Interviewer: The target is a DUF2694 domain-containing protein from Actinomycetes: MSEAPSTDYDTVVFEVASRDESIVVAVGRSGNSLGVELQAAAMQLSDAELANRIIKLNTLAHLRSQLALRQEWEAQHVTVSSALPTKDQVASYEALIDF

The starting antibody Fv, numbered sequentially along each chain, is: VH: QITLKESGPTLVKPTQTLTLTCSFSGFSVGSKRISIGWIRQPPGKALEWLALIYLLFDGVHTTSLKTRLTISKDTSKNQVVLTMTNMDPVDTATYYCARLLGGRLRPFLGLDIWGQGTTVTVSS VL: ELVLTQPPSVSAAPGQKVTISCSGSSSNVDLDDVSWYQQLPGTAPKLLIYDNNKRASGIPDRFSGSKSGTSATLGITGLQTGDEADYYCGTFYYSLNRTVFGGGTELTVL

Computed backbone of the complex, before any changes:
Amino acid sequence: MSEAPSTDYDTVVFEVASRDESIVVAVGRSGNSLGVELQAAAMQLSDAELANRIIKLNTLAHLRSQLALRQEWEAQHVTVSSALPTKDQVASYEALIDF
Amino acid sequence: QITLKESGPTLVKPTQTLTLTCSFSGFSVGSKRISIGWIRQPPGKALEWLALIYLLFDGVHTTSLKTRLTISKDTSKNQVVLTMTNMDPVDTATYYCARLLGGRLRPFLGLDIWGQGTTVTVSS
Amino acid sequence: ELVLTQPPSVSAAPGQKVTISCSGSSSNVDLDDVSWYQQLPGTAPKLLIYDNNKRASGIPDRFSGSKSGTSATLGITGLQTGDEADYYCGTFYYSLNRTVFGGGTELTVL
């Protein structure tokens, strides 16, 4: 089995946490999940509320991965797709998270 | 209160592998959201970012020097370990570990706790 | 690649105000998550400002930060001789998932 070269310097991580840090999510450059960590305080939430919070945090992390892609294209002077979020759109979503 | 301290050799010969350890206190690995970075500073020169490891997640880290750097954690010892291969005189610097101040909704807010630094000289 | 440019040195008399600039090399990439560090001679850096304009714990309000587009500014009022240090800006560059540091500015208090 060949060993793939390490590309750790190419790994891009977008980490987002709840206020009490009881829920921490991480996604990669393509918005793929790299992990979800739950601490004791998160386990006190109802299943529905926990799911809602994980979804919102993961959505923010994903939006940030898409914003990073927009910024990469803009740095190369390439016309950016309207499907990629702007910094203001990501900030607007961030403002909706009150946990 | 959280403190950090770097340790490792102060003199390394060219081509050798450098291993530096960041020992921390005031928290346990895996019990808190903590990210640890490594930064170096050649004599009389600017700060240079080297690596970051997210302690809460297994295998989540970034490095700047491609295949030369490896960063890992040792939860039983409350340590982060940085390994740099093929040392060269240009790698002579003071090496710092520092805690990344993680914001509630942000991946990076600044390096708010620094170790005192350890000076490594690469010389024959 | 993003390069942050700072003036090599600045100086002012005790009690005066000084500003230190931090300019990004790319005119079409805004700076984000700007932080500022003070490094006194022979010591490790210390965080002064994070998130563009927020002071770190224990930092007096005569230190301030601001950001506009591709540049950022550290302001220091009421200069003291103890403020003589090197000052570094840093920004988190999402595309590379790492902090880029400026070249540093040596502050001299006359």
């Amino acid at each position: 089995m060949s060993e793939a070269p390490s590309t750790d310097y190419d790994t891009v991580v977008f980490e987002v946490a709840s206020r009490d840090e009881s829920i921490v999510v991480a996604v990669g450059r393509s918005g793929n999940s790299l992990g979800v960590e739950l601490q004791a305080a998160a386990m006190q939430l109802s299943d529905a509320e926990l799911a809602n919070r994980i979804i919102k945090l993961n959505t923010l992390a994903h939006l940030r991965s898409q914003l990073a892609l927009r910024q990469e294209w803009e740095a190369q002077h390439v016309t950016v797709s309207s499907a990629l979020p702007t910094k203001d759109q990501v900030a607007s979503y961030e403002a909706l998270i009150d946990f | 209160q959280i403190t950090l301290k770097e340790s490792g050799p102060t003199l390394v010969k060219p081509t050798q592998t450098l291993t530096l350890t960041c020992s921390f206190s005031g928290f346990s690995v895996g019990s808190k959201r903590i990210s640890i970075g490594w930064i170096r500073q050649p004599p009389g020169k600017a700060l240079e970012w080297l690596a970051l490891i997210y302690l809460l997640f297994d295998g989540v880290h970034t490095t700047s020097l491609k295949t030369r750097l490896t960063i890992s954690k040792d939860t039983s010892k409350n340590q982060v370990v940085l390994t740099m291969t093929n040392m060269d005189p240009v790698d002579t610097a003071t090496y710092y570990c520092a805690r990344l101040l993680g914001g509630r909704l942000r991946p990076f807010l600044g390096l708010d706790i620094w170790g005192q630094g350890t000076t490594v000289t690469v010389s024959s | 690649e993003l390069v942050l440019t700072q003036p090599p040195s600045v100086s002012a008399a005790p009690g005066q105000k000084v500003t230190i600039s931090c300019s990004g090399s790319s005119s079409n990439v805004d700076l984000d998550d700007v932080s500022w560090y003070q490094q006194l001679p022979g010591t490790a850096p210390k965080l002064l400002i994070y998130d563009n304009n927020k002071r770190a714990s224990g930092i007096p309000d005569r230190f301030s930060g601001s950001k506009s587009g591709t540049s950022a500014t550290l302001g220091i009022t009421g200069l003291q001789t103890g403020d003589e240090a090197d000052y570094y800006c840093g920004t988190f560059y999402y595309s590379l998932n790492r902090t880029v540091f400026g070249g540093g500015t040596e502050l001299t208090v006359l």

Designer: All structures and binding effects here are model predictions, not experimental findings.

Interviewer: Does heavy V60P impair binding?

Designer: No, predicted binding is left intact. Proline rests against target V13 just as valine does. With no clear gain, the starting design remains the incumbent.

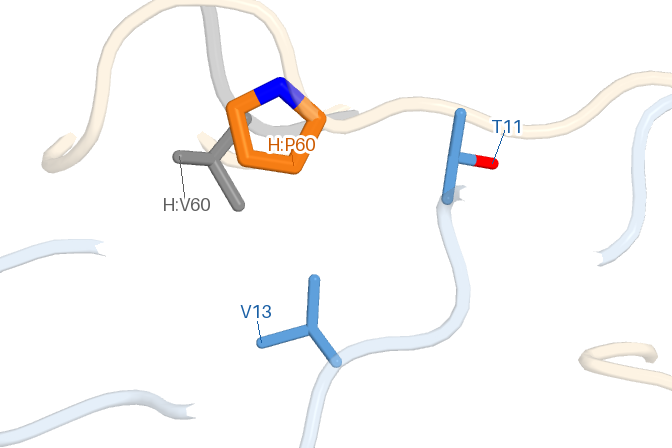
Heavy V60P, with the old side chain gray, the new one orange, and target T11 and V13 blue. Each close-up shows one of several predicted models, with close polar atoms joined by dashes; the description keeps to bonds found in a majority of the models.

Interviewer: I'm worried heavy F57D/light D32E might wreck binding. Should I be?

Designer: Yes, binding is predicted to worsen greatly, with no reliable pose. The incumbent's heavy F57 covers target V24–A26 and G35–E37, while light D32 forms a salt bridge with target K87. Aspartate probably suits that largely nonpolar patch beside a glutamate poorly, though neither edit is isolated.

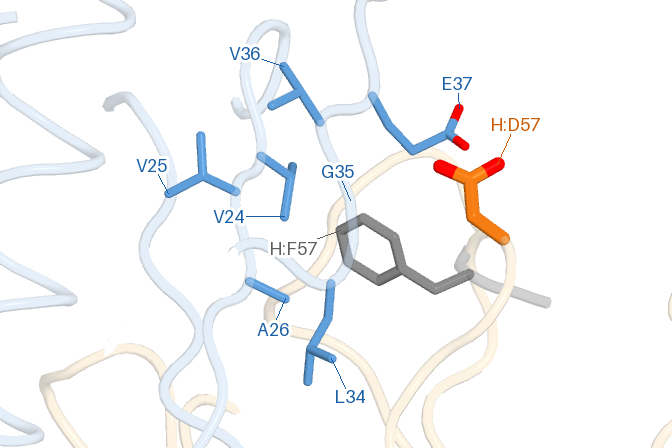
Heavy F57D, overlaid on the incumbent's pose, with target V24–A26 and L34–E37.

Interviewer: Does the heavy R104G/L105S variant hold onto the target as well as before?

Designer: Yes, about as well in the model. Heavy G104 keeps the backbone hydrogen bond to target A17, shedding arginine's other contacts and its likely repulsion with target R19. Heavy S105 trades leucine's packing for hydrogen bonds to target A17 and E94. Gains and losses may cancel.

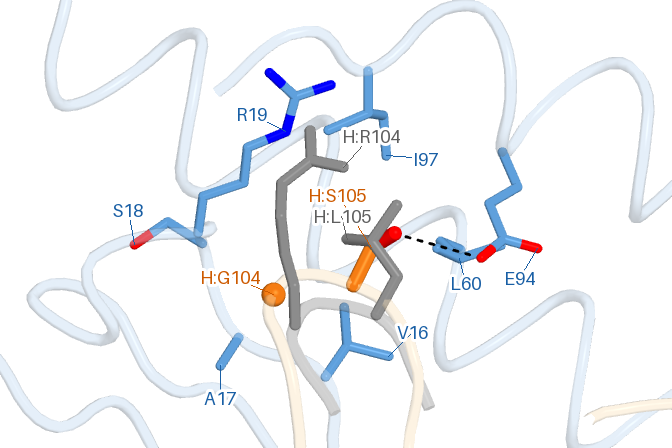
Heavy R104G/L105S with target A17, R19, L60, E94 and I97.

Interviewer: Does heavy L56W/light S95R impair binding?

Designer: Yes, predicted binding is impaired. Tryptophan spreads beyond leucine's contacts with target V24 and E37, while heavy F57 loses target V24 and V25, suggesting crowding. Light R95 leans on target E72, which serine only grazes. Either edit could be responsible.

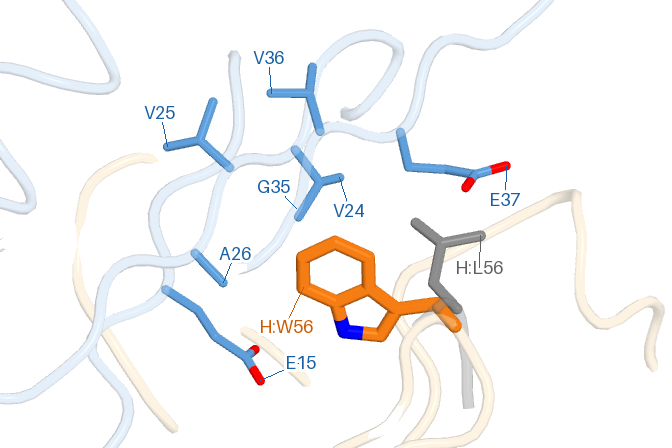
Heavy L56W with target E15, V24–A26 and G35–E37.

Interviewer: Should I worry about light Y94H/N97D?

Designer: Yes, expected binding is far weaker, and the variant cannot be placed reliably. In the incumbent, light Y94 touches target F14 and R64, and light N97 touches target V12. A charge beside that valine may be costly, but the edits' effects cannot be separated.

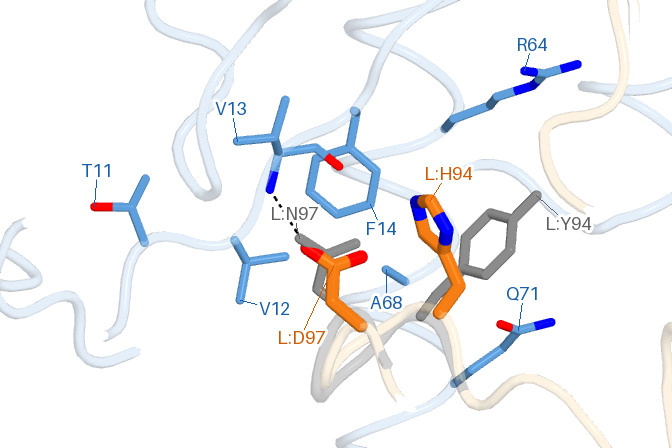
Light Y94H/N97D with target V12, F14 and R64.

Interviewer: Does heavy R104S/L105R hold on as well as the incumbent?

Designer: Yes, it is predicted to hold even better, and becomes the incumbent. Heavy S104 keeps the backbone bond to target A17. Heavy R105 gives up some of leucine's packing but hydrogen-bonds to the backbone of target A17, I97 and F99, taking over the last two from heavy R104. Arginine may fit better here, although it still lies near target R19.

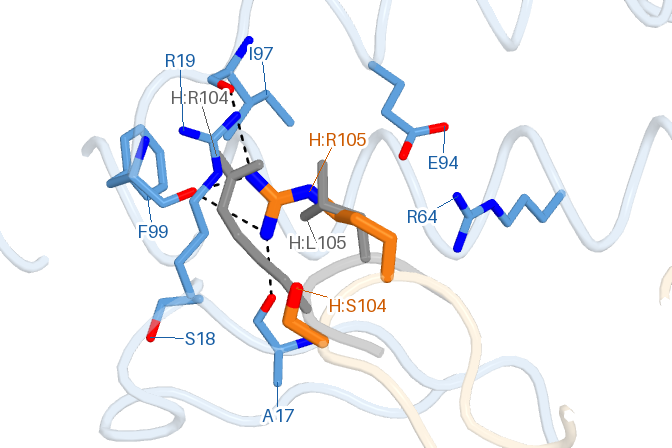
Heavy R104S/L105R with target A17, R19, E94, I97 and F99.

Interviewer: Does heavy F57G/light N97I impair binding?

Designer: Yes, severely in the model, leaving no trustworthy pose. Glycine removes the ring covering target A26 and G35–E37, and isoleucine's side chain cannot replace asparagine's hydrogen bond to the target V13 backbone. Both losses plausibly matter.

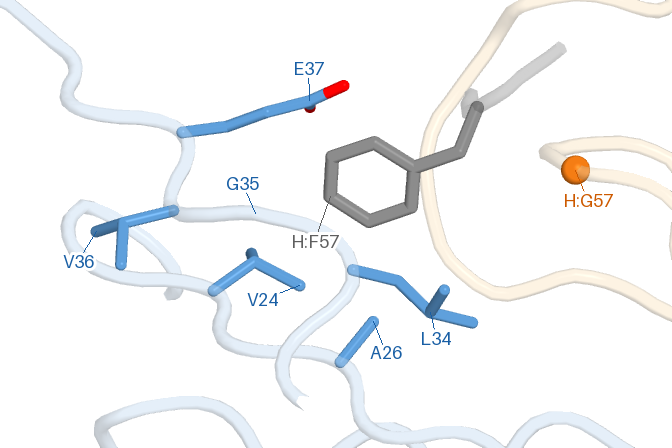
Heavy F57G with target V24, A26 and L34–E37.

Interviewer: I'm worried about heavy V60P/light Y94D. Should I be?

Designer: No, it is predicted to enhance binding, and both edits carry forward. Proline adds target T11 to valine's contact with target V13. Light residue 94 only brushes target V12 and F14, before and after. Proline alone is neutral in the starting design, so the gain could reflect aspartate, the pairing or the changed background.

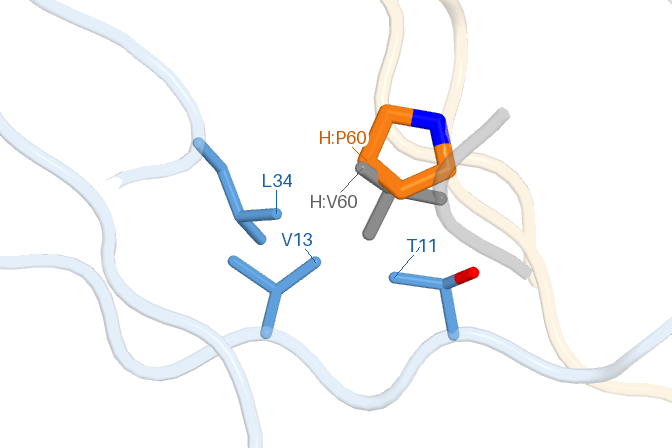
Heavy V60P with target T11, V13 and L34.

Interviewer: Does light S95Y still hold on as well?

Designer: Yes, predicted binding is about equal, so the incumbent stays. Tyrosine keeps the backbone hydrogen bond to target R29 and adds packing against target A68, Q71 and E72. Heavy Y54, however, loses its hydrogen bond to target E15, perhaps offsetting the gains.

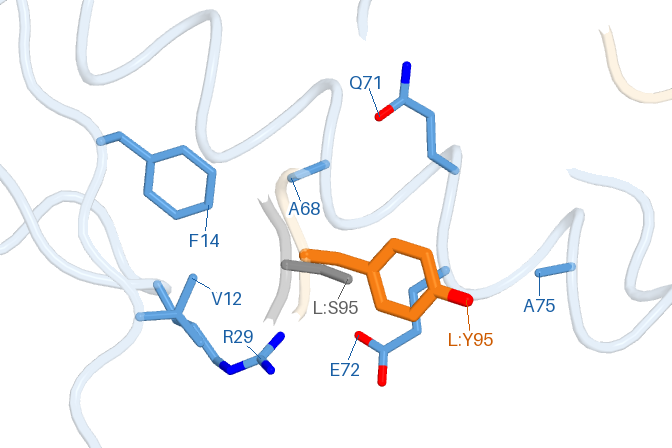
Light S95Y with target R29, A68, Q71 and E72.

Interviewer: Does light T99W impair binding?

Designer: No, it improves predicted binding and joins the incumbent. Neither threonine nor tryptophan touches the target steadily, so the contacts don't explain the gain.

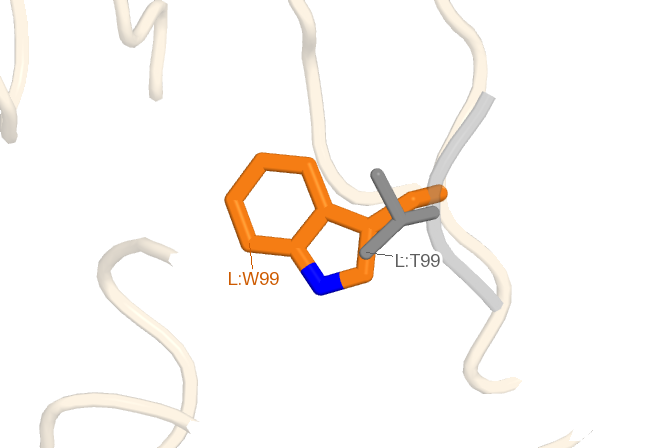
Light T99W, with no target residue close enough to draw.

Interviewer: Should I fear that heavy S31T/G102R harms binding?

Designer: Yes, binding is predicted to worsen. Neither original residue has a steady target contact, nor does threonine. Arginine gains a salt bridge to target E15, but hydrogen bonds from heavy Y54 to target E15 and heavy H61 to target D8 disappear. The new bridge may disturb more than it adds.

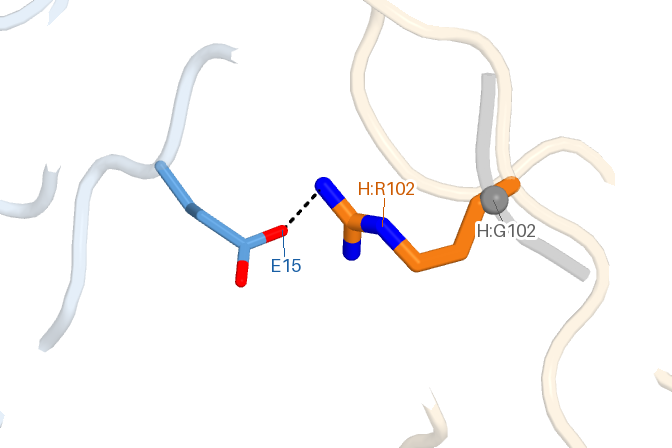
Heavy G102R with target E15.

Interviewer: Does heavy H61N/P107Y keep its grip?

Designer: No, it holds far less well in the model, and the pose shifts. Histidine hydrogen-bonds to target D8 and pairs backbones with target T11, whereas asparagine merely skims the latter. Heavy residue 107 switches from target E15 to R64. Losing the histidine anchor may matter, though tyrosine could also reshape its own loop.

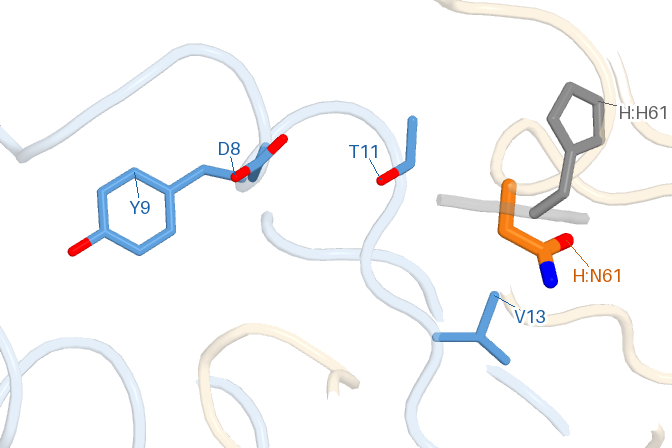
Heavy H61N with target D8, Y9, T11 and V13.

Interviewer: Does heavy R33Y/light V29L impair binding?

Designer: Yes, predicted binding falls sharply, and no dependable pose emerges. Heavy R33 forms salt bridges with target E15 and E21, which neutral tyrosine cannot do. Light V29 hardly reaches target Q71 and A75, making the lost arginine the likelier cause.

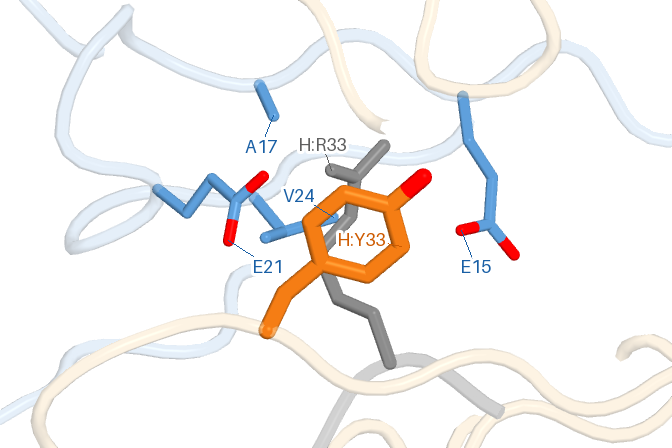
Heavy R33Y with target E15, A17, E21 and V24.

Interviewer: Is heavy R105L/R106Y cause for worry?

Designer: Yes, binding is expected to weaken. Leucine loses arginine's hydrogen bonds to the target backbone, and heavy S104 lets go of target A17. Tyrosine removes a like charge near target R64 and hydrogen-bonds to target E94, apparently too little to compensate.

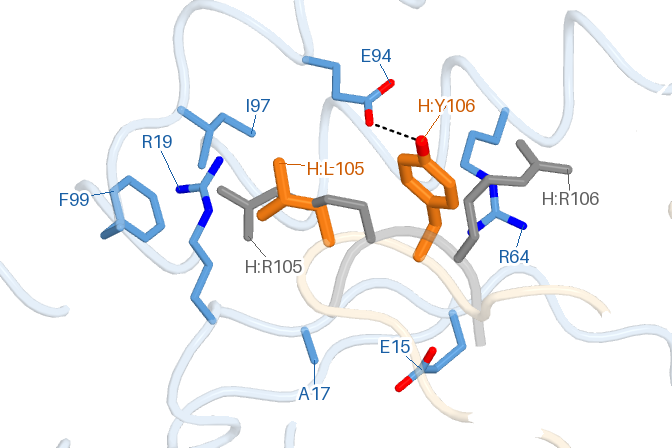
Heavy R105L/R106Y with target A17, R64, E94, I97 and F99.

Interviewer: Does light R98A hold on as well as before?

Designer: No, its predicted hold is far weaker. Neither side chain contacts the target steadily, yet heavy Y54 and H61 lose their hydrogen bonds to target E15 and D8. The arginine may support the binding loops indirectly.

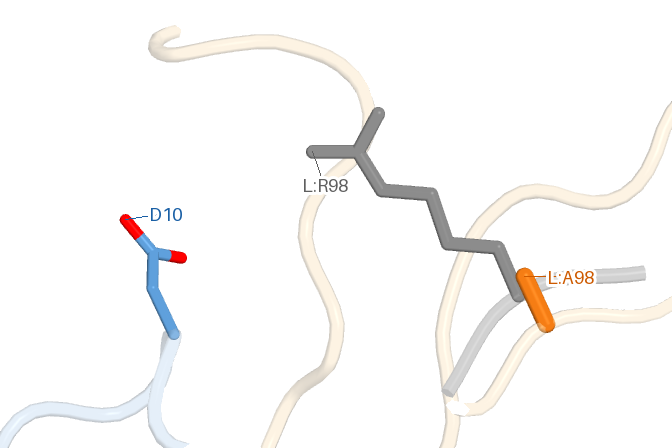
Light R98A with target D10.

Interviewer: Which design comes out best?

Designer: The one with heavy V60P/R104S/L105R and light Y94D/T99W, predicted to bind far better than the start, with a confidently modelled interface: VH: QITLKESGPTLVKPTQTLTLTCSFSGFSVGSKRISIGWIRQPPGKALEWLALIYLLFDGPHTTSLKTRLTISKDTSKNQVVLTMTNMDPVDTATYYCARLLGGSRRPFLGLDIWGQGTTVTVSS VL: ELVLTQPPSVSAAPGQKVTISCSGSSSNVDLDDVSWYQQLPGTAPKLLIYDNNKRASGIPDRFSGSKSGTSATLGITGLQTGDEADYYCGTFYDSLNRWVFGGGTELTVL

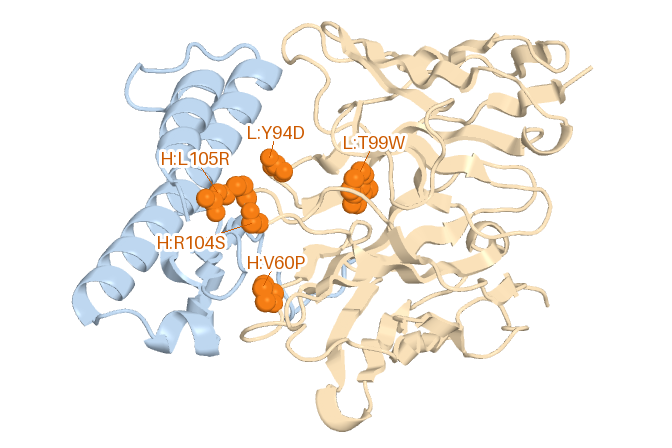
The final complex, with the target pale blue, the binder pale orange and changed side chains as orange spheres.

Interviewer: What does this target want from a binder?

Designer: The predictions favor a positive charge at heavy 33 for target E15 and E21, and an aromatic ring at heavy 57 over the target's strands, beside a moderately sized heavy 56. They also favor hydrogen bonding to the target backbone, through histidine at heavy 61, a small residue at heavy 104, arginine at heavy 105 and asparagine at light 97. Most of this is inferred from paired edits, but single edits support light R98 and W99, despite their lack of steady target contact.

The predictions argue against stripping those anchors, placing an acid on the nonpolar strand patch, or adding bulk or charge that displaces existing contacts.